Substitutions in a minibinder against an SCP2 sterol-binding domain

The binder covered a largely hydrophobic surface near the C-terminus of its target, an SCP2 sterol-binding domain-containing protein from Rhodobacterales. Two helices supplied most of that surface, with a short strand and a loop between them. Nothing was measured at the bench: all structures and effects on binding came from computation.

Target sequence: MSKVIENALIKINKKLRDNIFEDALKIEILEEGFIVVTQDGAFSEPFDVNCTMTSDLKTFEGILAGSIKASGAFMSGKLKIEGDISTAINFAKKLNSQ

Starting binder, 81 residues: SDAMERVFFRIWDNGEEGAERRFNRFANAFLRFKRSGYSSERLFRELERAVRRLAREMRRNGNELARELEREFRRMKRRRR

In silico complex, binder last:
């Protein structure tokens, strides 16, 4: 598991903390790996998901930090969303609540 | 940016309880159509169906953005002629 994925897991779990995420989301970070987010937190093991978000590291870090809007990244093609897009929307909202 | 894109962002940001699946189909249809250069008749018809279904569900839920979605789609349709 790459250092990038390890750090991303820590950041995501910290931001979600007590916010229950009711779906299963895969985040694919090009050339780095993937993360799965469920109600039990974020981890890097395979899991059945209903939505996959794919981006490069820069775009993902911008979304996580709040400097890039997920909706804008999606519309510009920097973020690809496959499956249930509302899952990705809910994730983005929970990241930015506080 | 394009008026349909602005409507997309407004629906995304406001979230629509009870219409999430319909918004998902609309968003994907719109992105496919945009990537075609707004030129594919097949993708346009897919977008048209997605708009009609989303707008219907939004109206049922009392969401005023339904009218804006329909209006901007109608404007886009006219410009293609």
């Amino acid at each position: 598991m790459s250092k990038v994925i390890e750090n991303a897991l820590i950041k995501i779990n910290k931001k979600l903390r007590d916010n229950i995420f009711e779906d299963a989301l895969k985040i694919e970070i090009l050339e780095e790996g993937f993360i799965v987010v469920t109600q039990d937190g974020a981890f890097s093991e395979p899991f059945d998901v209903n939505c996959t978000m794919t981006s490069d590291l820069k775009t993902f870090e911008g979304i996580l930090a709040g400097s890039i809007k997920a909706s804008g990244a999606f519309m510009s093609g920097k973020l690809k969303i496959e499956g249930d897009i509302s899952t990705a929307i809910n994730f983005a909202k929970k990241l930015n609540s506080q | 940016s394009d008026a349909m894109e602005r409507v997309f962002f407004r629906i995304w940001d406001n979230g629509e309880e009870g219409a999430e699946r319909r918004f998902n189909r609309f968003a994907n249809a719109f992105l496919r159509f945009k990537r075609s250069g707004y030129s594919s008749e097949r993708l346009f018809r897919e977008l048209e169906r997605a708009v009609r279904r989303l707008a219907r569900e939004m109206r049922r839920n009392g969401n005023e953005l339904a009218r804006e979605l329909e209006r901007e789609f109608r404007r886009m349709k006219r410009r293609r002629r």

From the binder's first helix, Glu5, Phe8 and Phe9 gathered around target Met75, while Trp12 lay among target Ala70, Ser71, Phe74, Ile81, Ile85 and Ile89. From its second helix, Glu20 met target Ser86, Phe23 met Ile89, Ala27 and Leu31 met Phe74, and Phe30 met Met75. Binder Asn24 hydrogen-bonded to the backbone of target Gly83. Each mutant carried one substitution in the running best, initially this starting design.

1. Lys34 to Arg, in the binder's second helix, was predicted to impair binding. The lysine had only grazed target Met75, whereas the arginine packed against it and hydrogen-bonded to its backbone. The added contacts did not account for the result, and the lysine stayed.

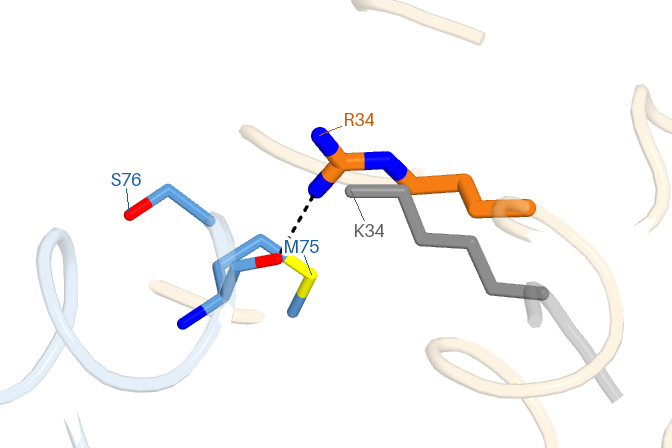
Lys34 to Arg beside target Met75 and Ser76, with the old side chain in gray, the new one in orange and target residues in blue. Here and below, any dashes link polar atoms that lie close in one sampled model; a bond that most other predictions lack is treated as absent in the text.

2. Glu16 to Pro, in the loop between the binder's first two helices, was predicted to improve binding. The glutamate had made no lasting contact, but the proline rested on target Ile89, although binder Trp12 lost touch with target Phe74. The ring probably helped by covering a hydrophobic side chain, and perhaps by stiffening the loop. This mutant became the running best.

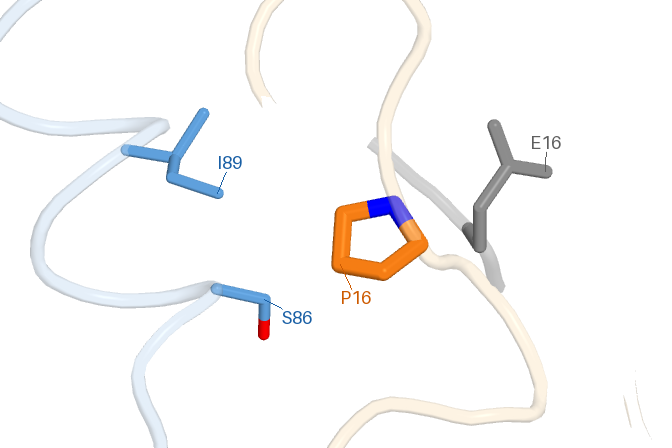
Glu16 to Pro near target Ser86 and Ile89, with the old binder laid onto the new pose.

3. With Phe9 to Gln, in the first helix, predicted affinity was lower. The phenyl ring had spanned target Ser71, Gly72 and Met75, and the glutamine reached only Ser71. Binder Phe8 picked up Ser71 and binder Asp13 formed a salt bridge with target Lys69, but these apparently did not make up for the lost cover. Phe9 was retained.

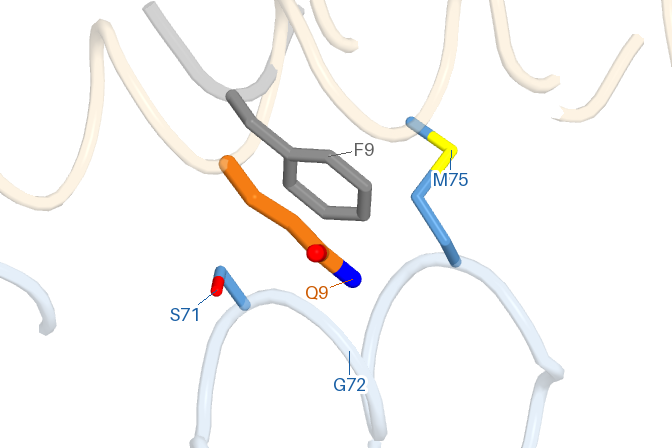
Phe9 to Gln with target Ser71, Gly72 and Met75.

4. Glu20 to Ile, in the second helix, was computed to be unfavorable and was dropped. Both side chains lay against target Ser86, and binder Trp12 regained target Phe74. A hydrophobic group may have been a poor partner for the serine hydroxyl, and a β-branched residue also tends to suit a helix less well.

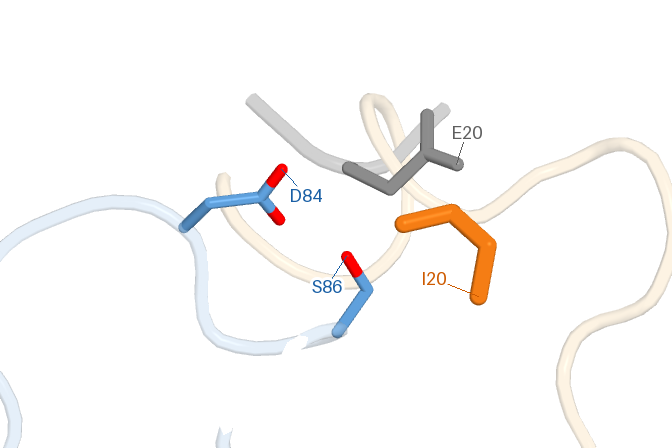
Glu20 to Ile near target Asp84 and Ser86.

5. Phe9 to Met was predicted to be about neutral. The methionine held target Ser71 and Gly72 but let go of Met75. Elsewhere, binder Trp12 regained target Phe74, and binder Asp13 made a salt bridge with Lys69 and a hydrogen bond to Ser71. Against that, binder Phe23 left target Ile85 and binder Asn24 lost its bond to Gly83. Gains and losses seemed to cancel, and the running best was unchanged.

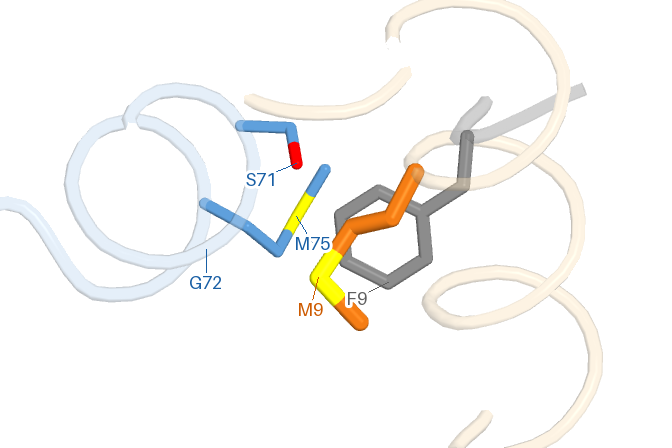
Phe9 to Met with target Ser71, Gly72 and Met75.

6. For Glu5 to Asp, in the first helix, predicted affinity was much lower. Shorter by a methylene, the aspartate kept the charge but scarcely reached target Met75, on which the glutamate had packed. New contacts from binder Trp12 to target Phe74 and binder Lys34 to Met75 did not rescue it. Charge alone seemed insufficient here, and Glu5 stayed.

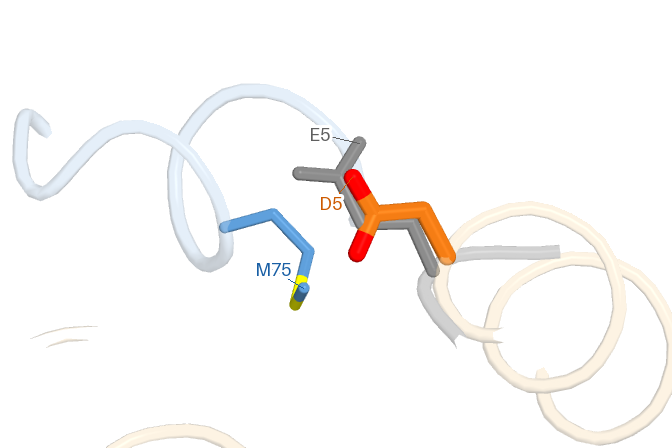
Glu5 to Asp beside target Met75.

7. Glu5 to Trp was predicted to be strongly deleterious and was discarded. The complex could no longer be modelled reliably, so there were no new contacts to compare with the glutamate's on target Met75. The indole may have been too bulky for the site.

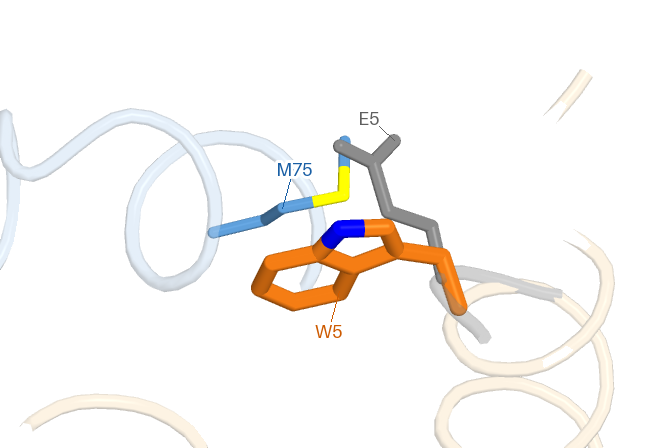
Glu5 to Trp near target Met75.

8. Ala27 to Phe, in the second helix, was computed to be highly unfavorable. The alanine's methyl group had sat directly against target Phe74, and with a ring in its place no dependable binding mode emerged. Most likely the two surfaces approached too closely to admit it. The alanine remained.

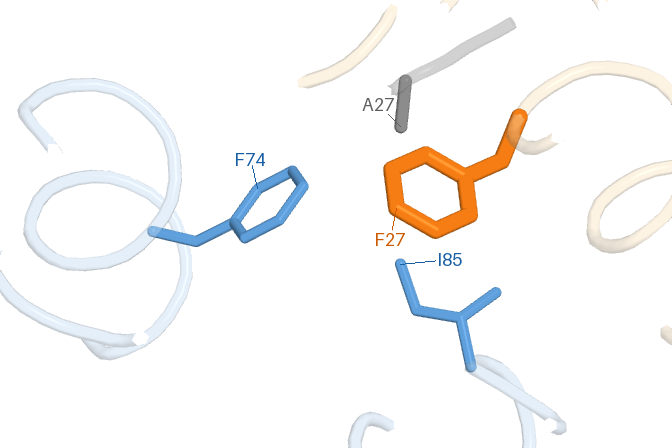
Ala27 to Phe near target Phe74 and Ile85.

9. Glu5 to Tyr was predicted to impair binding severely. The tyrosine gave up target Met75 and only brushed Phe74, and the binder shifted. Its Phe8 lost target Met75, its Phe9 lost Gly72 while gaining Phe74, and its Trp12 left Ile81. A hydrogen bond from binder Asp13 to target Ser71 and a salt bridge from binder Glu20 to target Lys93 appeared to be poor compensation for the disturbed packing. The mutant was set aside.

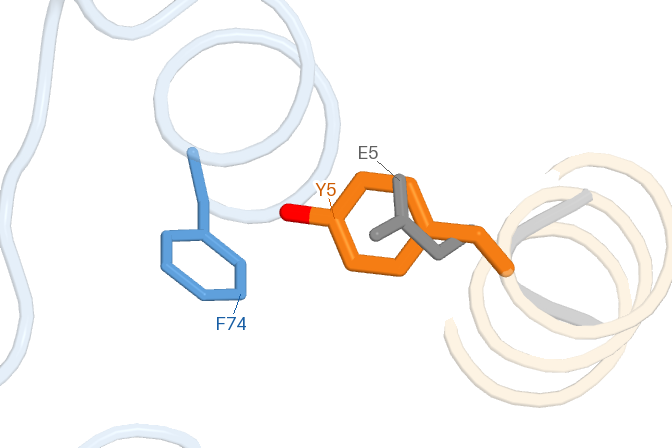
Glu5 to Tyr near target Phe74, with the old binder laid onto the new pose.

10. Phe9 to Leu lowered predicted affinity and was not kept. Like the glutamine, the leucine touched target Ser71 but neither Gly72 nor Met75, though binder Trp12 recovered target Phe74. Hydrophobicity alone therefore seemed inadequate. Only phenylalanine and methionine extended over Gly72, whose lack of a side chain leaves room for a partner to lie close.

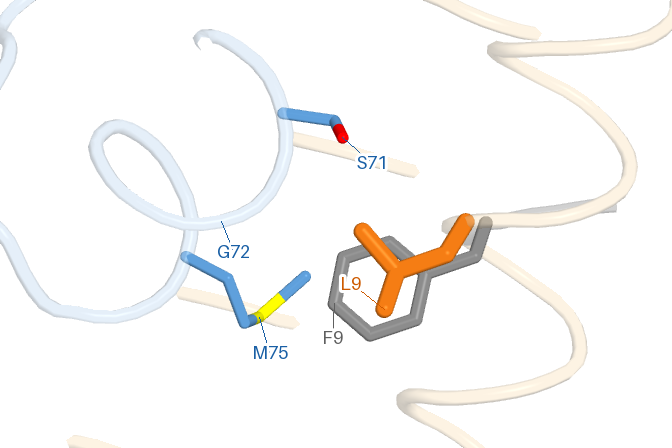
Phe9 to Leu with target Ser71, Gly72 and Met75.

11. Ala27 to Leu was predicted to be very deleterious. As with phenylalanine, replacing the methyl group that faced target Phe74 left the binder without a trustworthy placement. An aliphatic and an aromatic residue had now fared alike, which pointed to size as the problem. Ala27 stayed.

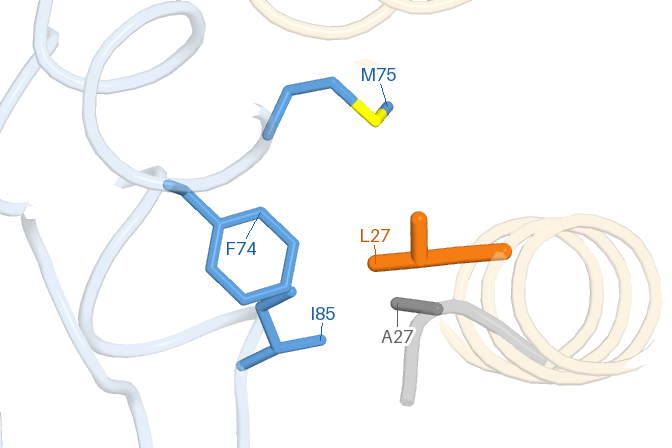
Ala27 to Leu near target Phe74, Met75 and Ile85.

12. With Phe30 to Leu, in the second helix, predicted affinity was higher. The leucine packed on target Met75 as the ring had, and binder Phe8 gained target Ser71. The smaller side chain may have let the helices settle better around the methionine, though the contacts changed little. This mutant, carrying Pro16 and Leu30, became the running best.

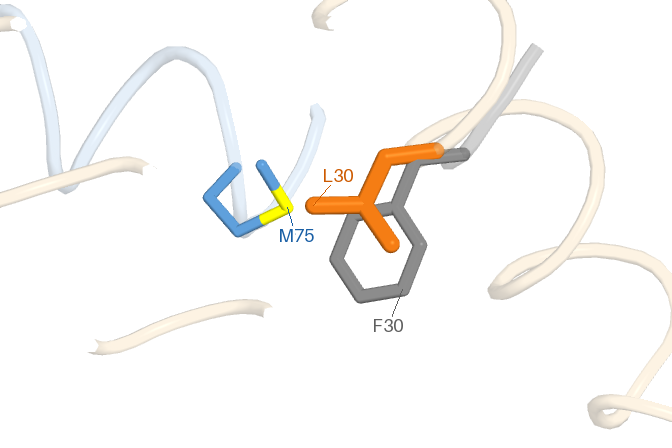
Phe30 to Leu beside target Met75.

13. Glu5 to Phe was computed to be strongly unfavorable and was rejected. The ring still lay on target Met75, and the only contact lost was between binder Phe8 and target Ser71. That hardly explained so large an effect, but it was clear that touching Met75 was not enough.

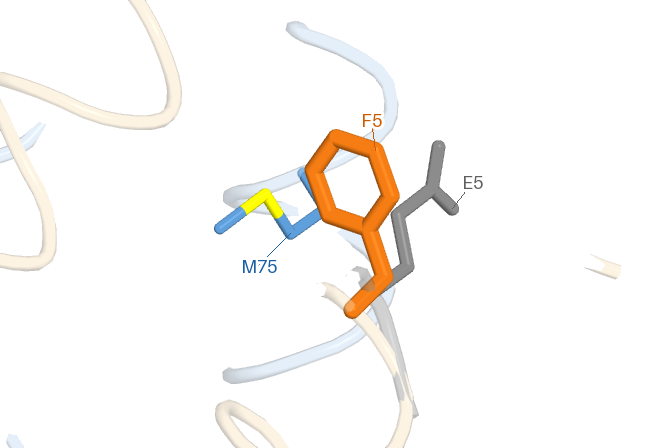
Glu5 to Phe beside target Met75.

14. Glu5 to Arg sharply reduced predicted affinity. The arginine also packed on target Met75, and the contacts offered no explanation. Taken with the other substitutions here, the result suggested that glutamate's length and negative charge mattered together, possibly in part within the binder itself. Glu5 was again retained.

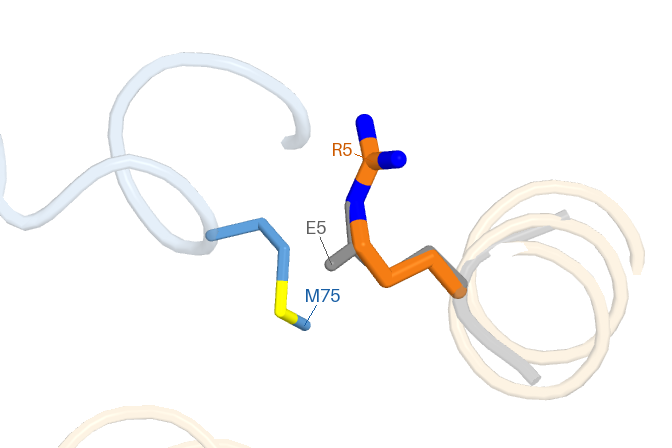
Glu5 to Arg beside target Met75.

15. Glu20 to Leu was predicted to be deleterious, leaving the running best as it was. The contact with target Ser86 persisted and nothing else changed. Since leucine is comfortable in helices, β-branching could not be the general explanation at this position, and loss of the polar, charged group looked likelier.

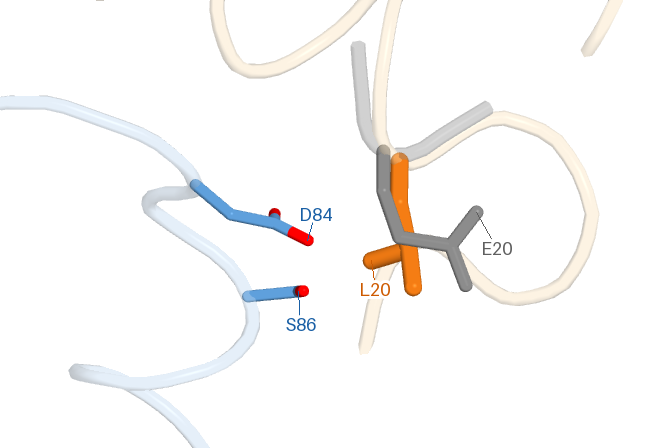
Glu20 to Leu near target Asp84 and Ser86.

16. Glu20 to Met was computed to be unfavorable and was not carried forward. The methionine kept target Ser86 and extended to Ile89, but binder Pro16 lost Ile89, so one contact merely replaced another. As with isoleucine and leucine, a nonpolar side chain seemed less suited than glutamate to this polar spot.

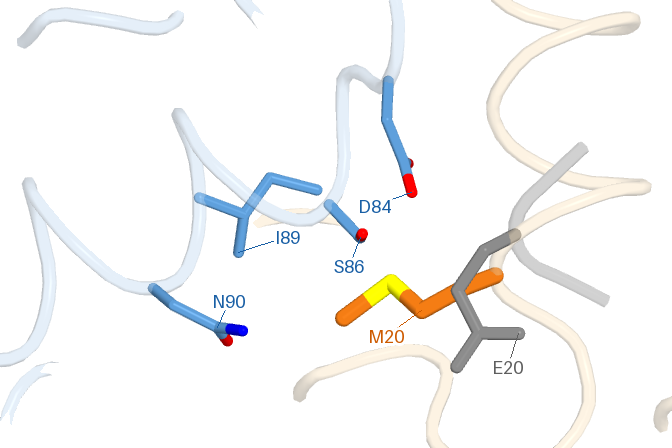
Glu20 to Met with target Asp84, Ser86, Ile89 and Asn90.

17. Phe8 to Pro, in the first helix, was predicted to impair binding greatly. The phenylalanine had packed on target Ser71, Phe74 and Met75, whereas the proline made no persistent contact and the binder adopted a different pose. Proline removed a large hydrophobic surface and, lacking an amide hydrogen, probably disrupted the helix too. The two effects could not be separated. Phe8 stayed.

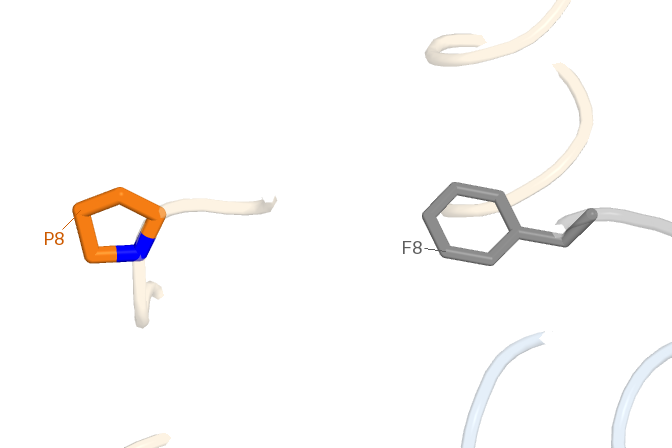
Phe8 to Pro, with the old binder laid onto the new pose and no target residue near enough to be drawn.

18. Trp12 to Gln, also in the first helix, gave a far lower predicted affinity and was discarded. The indole had touched target Ala70, Ser71, Ile81, Ile85 and Ile89. The glutamine kept only Ile89 and added a hydrogen bond, involving backbone, with target Lys93. Binder Asn24 gained a hydrogen bond to target Asp84, but binder Pro16 lost Ile89 and binder Phe23 lost both Ile85 and Ile89. The tryptophan appeared to anchor a hydrophobic cluster that polar bonds could not replace.

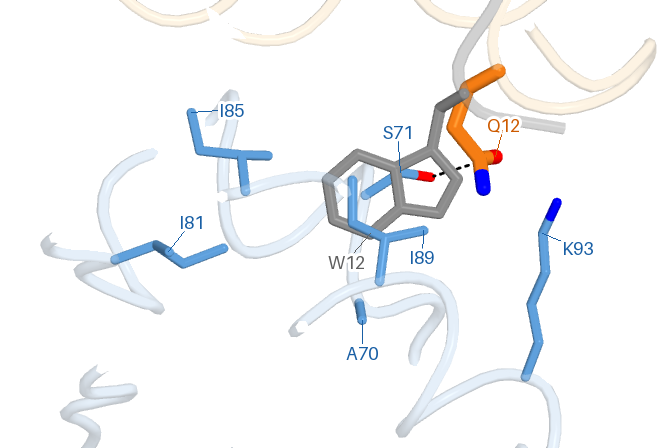
Trp12 to Gln with target Ala70, Ser71, Ile81, Ile85, Ile89 and Lys93.

The best design overall was mutant 12, combining Glu16 to Pro with Phe30 to Leu. Its predicted binding was far better than that of the starting design, and its interface was modelled with confidence.

Final binder: SDAMERVFFRIWDNGPEGAERRFNRFANALLRFKRSGYSSERLFRELERAVRRLAREMRRNGNELARELEREFRRMKRRRR

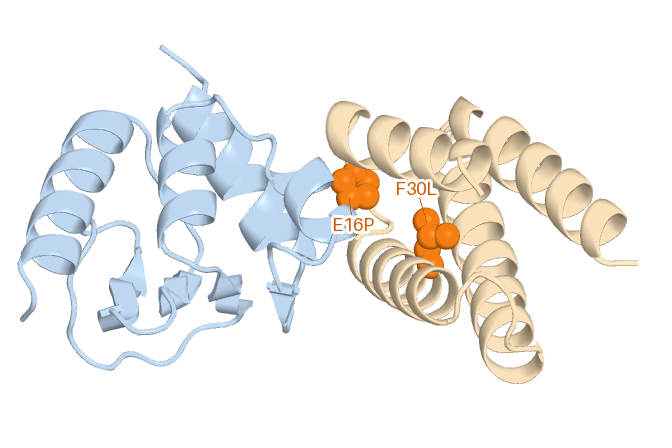
The final complex, with the target in pale blue, the binder in pale orange and the side chains that differ from the start as orange spheres.

Against this target, the predictions favored close hydrophobic packing on two patches. Over target Ile81, Ile85 and Ile89, they favored a large aromatic residue, binder Trp12, flanked by Phe23 and the loop's Pro16. Around target Ser71, Gly72, Phe74 and Met75, they favored binder Phe8, a side chain at position 9 able to cover Gly72 (phenylalanine, or about equally methionine), and leucine over phenylalanine at 30. Binder position 27, facing target Phe74, appeared to need a residue as small as alanine. Binder Asn24 and Leu31 also contributed contacts but were never varied.

Among the binder's charged positions, the predictions preferred glutamate at 5 to every alternative tried, glutamate at 20 to hydrophobic residues, and lysine at 34 to arginine. In the final model that lysine itself packed on target Met75 and hydrogen-bonded to its backbone. The changes to avoid, by these computations, were added bulk at 27, proline at 8, replacement of either glutamate, and trading away hydrophobic cover for new hydrogen bonds or salt bridges.